Remodelling a minibinder against a Hyphomicrobiales transcriptional repressor

A phenylalanine in a loop marked one end of the site on this target, a transcriptional repressor from Hyphomicrobiales. Beside it lay a strand and a helix, against which a 63-residue minibinder was modelled. All structures and binding effects described here were computed rather than measured.

Target sequence: MSRQKTAAAPFLPHEHNHGLCIERALSRARAVCEERGVRFTELRERVFREIASSHKPLGAYDIIDRLAVDSKRLAPISVYRIIEVLEAAGLVHRLESKNAYFACHSDHDHAAASIVLICEACGRVAETDAPGARDAIACVTQNSNFQVADAVLEIKGRCGDCVEGVAAP

Starting binder sequence: MEIIIRIKVGNSEIIVRLRPESPDERFDPRALRELALQLVRALGLPGDVVVRVRLEAVDRRRR

Initially, the binder's second strand paired with target residues A149 to K156 through backbone hydrogen bonds. Binder L35, L39, A42 and L43 formed a helical face against the target's helix and I155, while L18, P20, E25 and F27 gathered around the phenylalanine, target F146. Each step altered the best design so far and was compared with it.

The first step, E13R/V16K, was expected to give a much weaker binder. Binder E13 had formed a salt bridge with target K156, and V16 had rested against target L153. The variant could not be placed reliably, perhaps because it opposed like charges and brought lysine into a nonpolar contact.

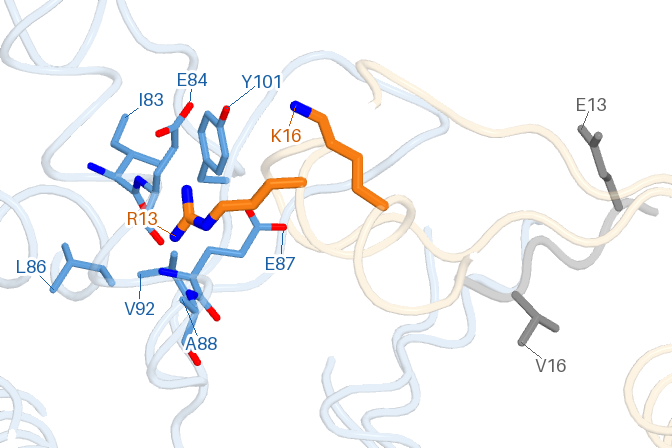
E13R/V16K laid onto the earlier pose, with target E84, E87 and Y101 among the residues in blue, old side chains in gray and new ones in orange. Each close-up shows one of several predicted models, with close polar atoms joined by dashes; some don't hold up in repeat predictions, and the text doesn't count them.

With E13D/Q38S, expected binding was about the same. The shorter aspartate retained the salt bridge and backbone hydrogen bond with target K156. On the binder's helix, Q38 had only grazed target A136 and V140, and serine still grazed A136.

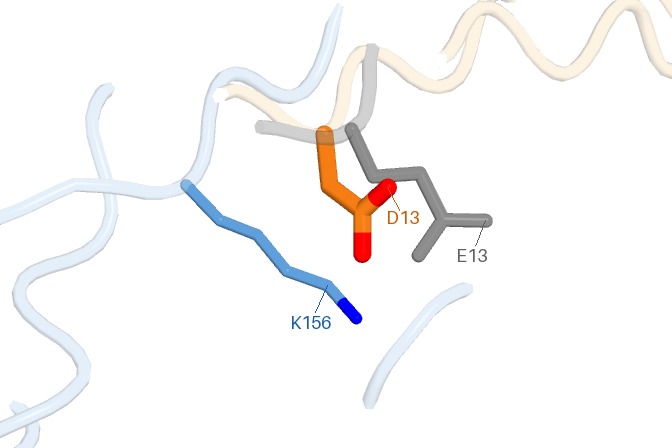
E13D with target K156.

R19Y/A42M was expected to be a weaker binder. Binder R19, in the pairing strand, had made a salt bridge with target D150, which tyrosine cannot reproduce. The small A42 had sat against target G132, where methionine may have lacked room. No dependable pose emerged to distinguish these explanations.

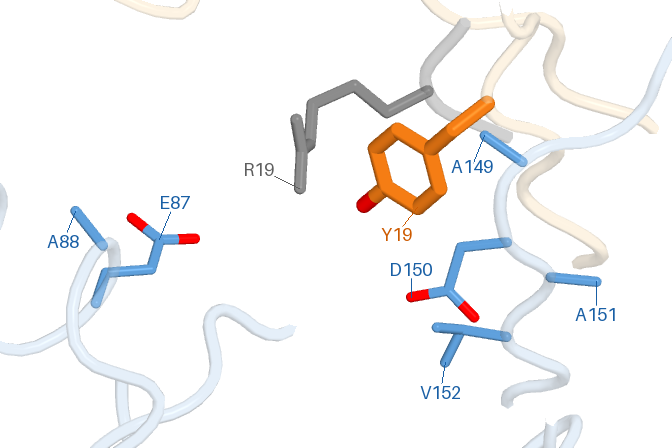
R19Y with target E87, A149 and D150.

R19Y/A42L also gave a predicted weaker binder, again without a trustworthy pose. Both variants removed the arginine and enlarged the residue facing target G132, so neither substitution could be blamed alone.

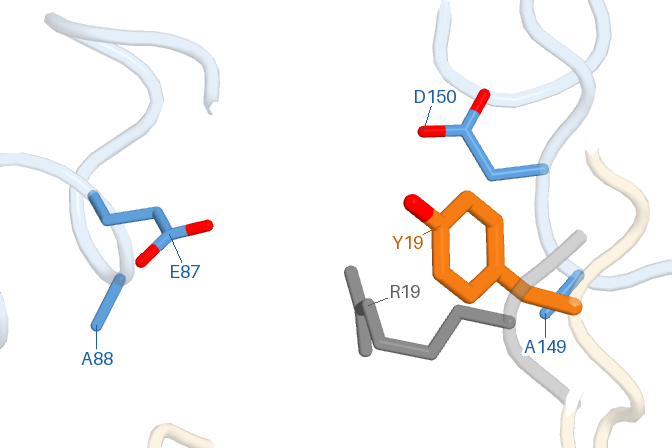
R19Y with target E87, A88, A149 and D150.

A weaker binder was likewise expected from I4Y/V16I. Binder I4, on the first strand, had touched target E96, and V16 had met L153. Both replacements were larger, but the variant's placement was too uncertain to show whether either fitted poorly.

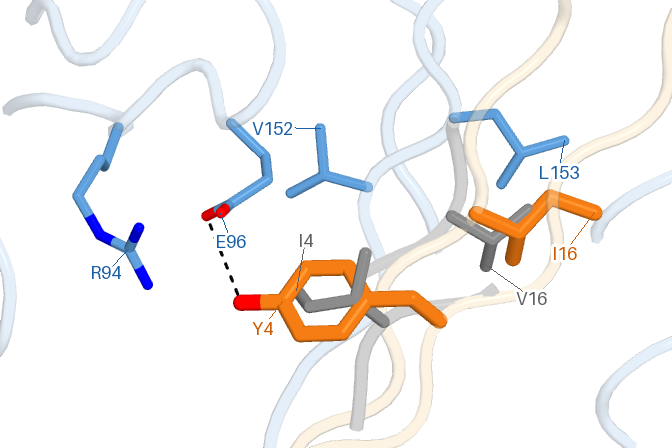
I4Y/V16I with target R94, E96, V152 and L153.

I14K/R19Y/E21Q was expected to be a far weaker binder. Binder I14 had lain against target L153, and E21, in the loop after the pairing strand, against Q147 and A149. The complex was no longer confidently modelled. Lysine beside a leucine plausibly added to any cost of losing the R19 salt bridge.

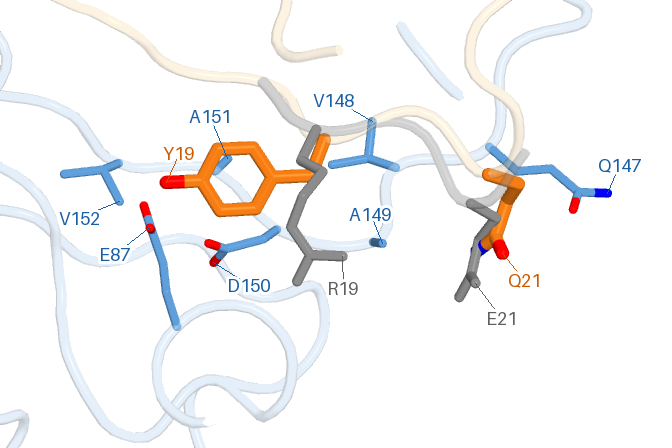
R19Y/E21Q laid onto the earlier pose, with target Q147, A149 and D150.

R26A/F27Y left predicted binding essentially unchanged. In this binder loop, position 26 only brushed target F146 before and after, and tyrosine met F146 as phenylalanine had. Elsewhere, binder R54 gained a salt bridge with target E96, while R6 and E56 approached like charges at target K156 and E96.

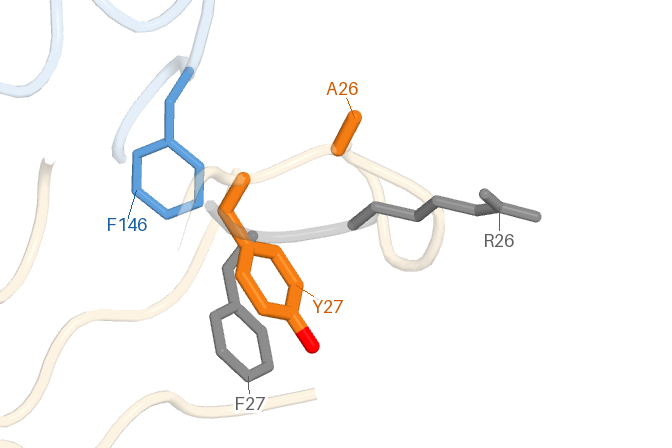
R26A/F27Y with target F146.

The eighth step, R17Y/E21Q, produced a binder expected to be about as strong. Tyrosine gave up the salt bridges from binder R17 to target E87 and D150, but kept the backbone bond to V152 and lay against E96 and E154, which may have compensated. Binder I4 and I15 lost contact with E96, while Q21 preserved the glutamate's contacts.

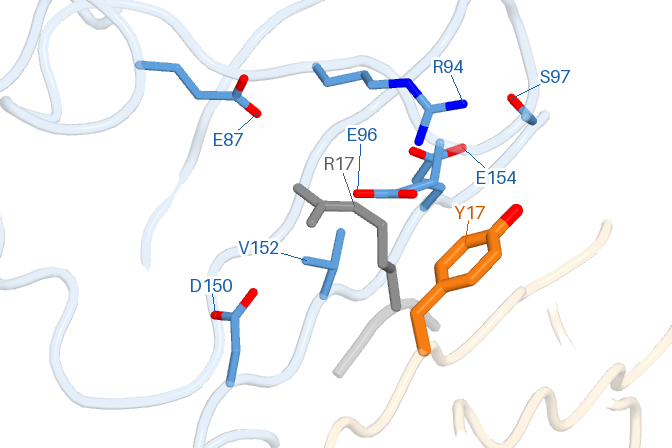
R17Y with target E87, E96, D150, V152 and E154.

V16L/E21K/R61H was expected to be a stronger binder and became the best design so far. Binder L16 reached target I137 as well as L153, and the helix residues L39 and L43 gained I137 and A133, although R17 lost its packing against V152. K21 kept the contacts with Q147 and A149, and position 61 made no lasting contact. Fuller nonpolar packing was a plausible cause, though no substitution was isolated.

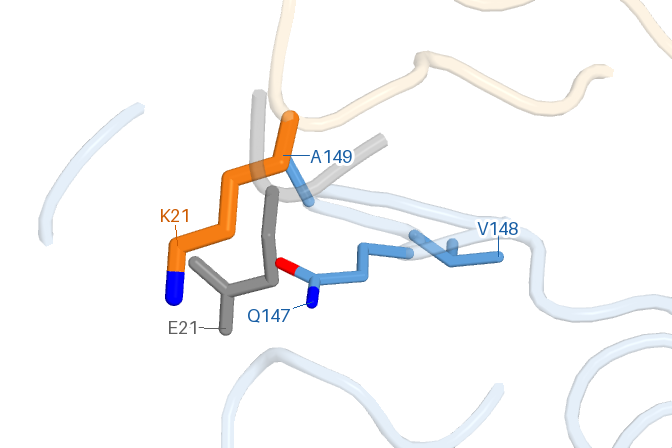
E21K with target Q147, V148 and A149.

Adding I4Y/L43H to that design gave what was expected to be a much weaker binder. Binder L43 had nestled against target A133 and I155, a nonpolar patch that probably suited histidine poorly. However, no reliable pose was obtained, and I4Y, opposite target E96, had already appeared in another variant predicted to be weaker.

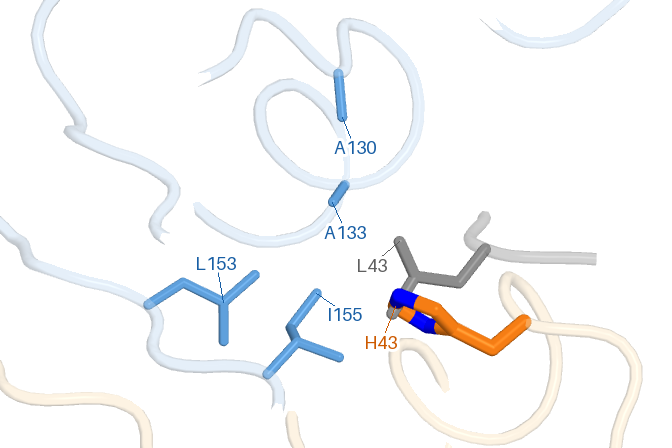
L43H with target A130, A133, L153 and I155.

For L18F/Q38R, the expectation was a weaker binder. Phenylalanine in the pairing strand touched target A151 just as leucine had, and R38 merely skimmed the target helix at A136, C139 and V140. Binder K21 even gained target V148, so the contacts did not explain the decline.

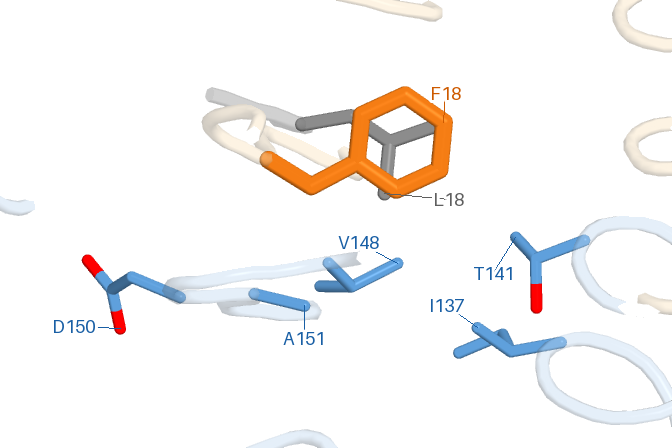
L18F with target I137, T141 and A151.

I14L/R60H yielded a predicted stronger binder and was carried forward. Binder position 14 moved its contact from target L153 to I155, suggesting that leucine's branching suited this end of the strand. Position 60 had no persistent contact immediately before or after. Binder R19 and R54 also gained salt bridges with target E87 and E96, while E13 neared the like-charged E120, so the source of the gain remained uncertain.

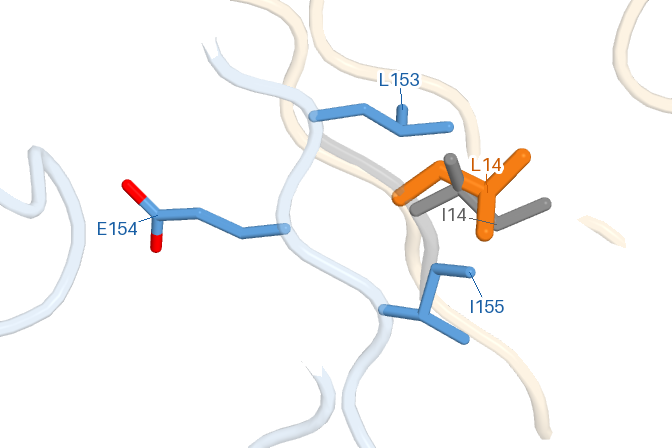
I14L with target L153, E154 and I155.

S22R/F27M was expected to be a stronger binder and replaced the best design so far. Binder F27 had contacted only target F146, whereas methionine also reached V140, T141 and S144. Its flexible chain probably followed the junction of helix and loop better than a rigid ring. R22 made no stable contact, though an indirect contribution remained possible. Binder K21 gained target V148, and E13 no longer lay close to E120.

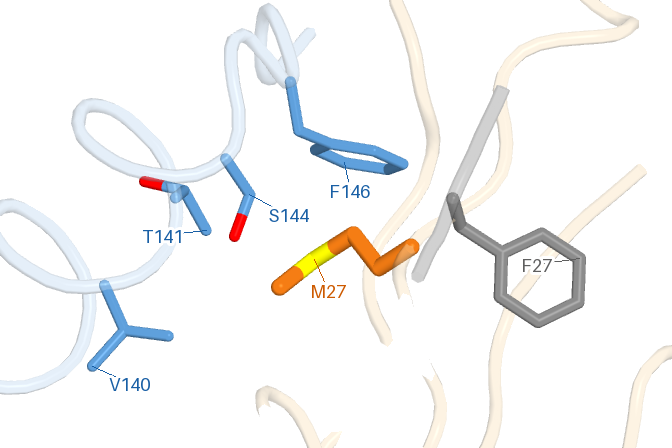
F27M with target V140, T141, S144 and F146.

Little change in binding was expected from R19E/P20A/Q38R. Binder E19 lost the salt bridge with target E87 and faced the like charge of D150, but kept its backbone bonds. A20 still touched F146, and R38 now pressed against A136, C139 and V140. This packing may have offset the poorer charge match and contacts lost by binder R17, M27 and L43. Arginine at position 19 thus appeared dispensable in this combination.

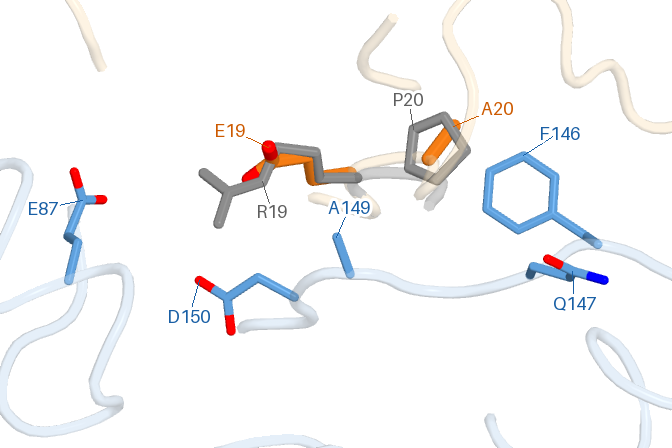
R19E/P20A with target E87, F146, A149 and D150.

L39Y/R62N was expected to be a weaker binder, and it adopted a different pose. Binder L39 had fitted among target A133, I137 and L153. Tyrosine kept I137 but otherwise met V140 and hydrogen-bonded to T141, suggesting that the ring was too large for the original space. Position 62 had no regular contact in either design.

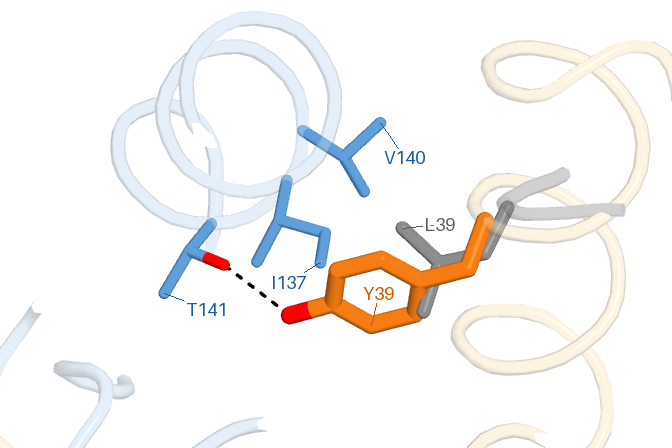
L39Y with target I137, V140 and T141, the old binder laid onto the new pose.

E25M/R54E made no appreciable difference to expected binding. In the binder's loop, methionine kept contact with target F146 and traded the glutamate's hydrogen bond to the Q147 backbone for packing against that residue. Position 54, on the third strand, had no consistent contact in this comparison, while binder R6 gained a salt bridge with target E96.

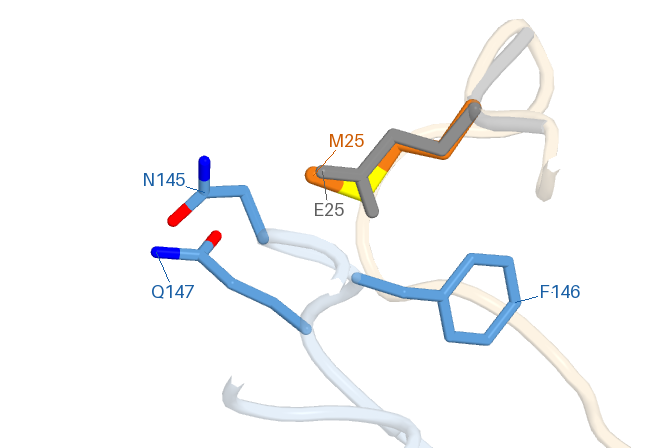
E25M with target N145, F146 and Q147.

The best design overall came from the thirteenth step and carried I14L/V16L/E21K/S22R/F27M/R60H/R61H. It had a confidently modelled interface and was expected to be a far stronger binder than the starting design.

Final binder sequence: MEIIIRIKVGNSELILRLRPKRPDERMDPRALRELALQLVRALGLPGDVVVRVRLEAVDHHRR

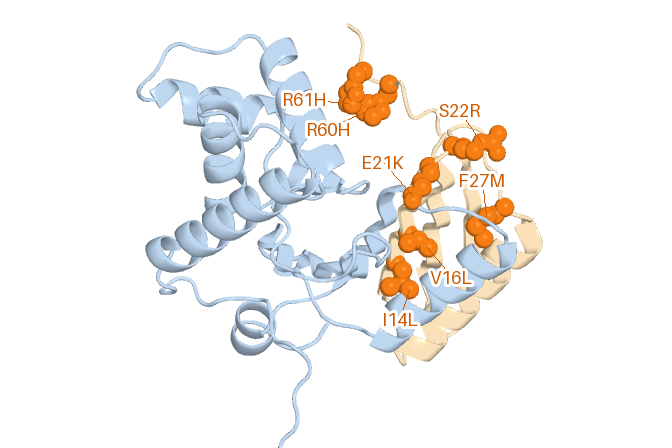
The final complex, with the target in pale blue, the binder in pale orange and side chains differing from the start as orange spheres.

The predictions favored a binder strand paired along target A149 to K156, backed by aliphatic side chains. Leucines at binder positions 14, 16, 18, 39 and 43 covered target A133, I137, A151, L153 and I155, with L35 and the small A42 against the target helix. Methionine was preferred at position 27, where it spanned target V140 to F146. An acid at position 13 complemented target K156, and arginines at 17 and 19 matched E87 and D150, although each could be replaced in some combination, as could residues 20, 21, 25 and 38.

The predictions disfavored variants with lysine at binder position 14 or 16, arginine at 13, histidine at 43, aromatic rings at 4, 18, 19 or 39, or larger residues at 42. Because every step combined substitutions, these preferences remained inferences about individual positions.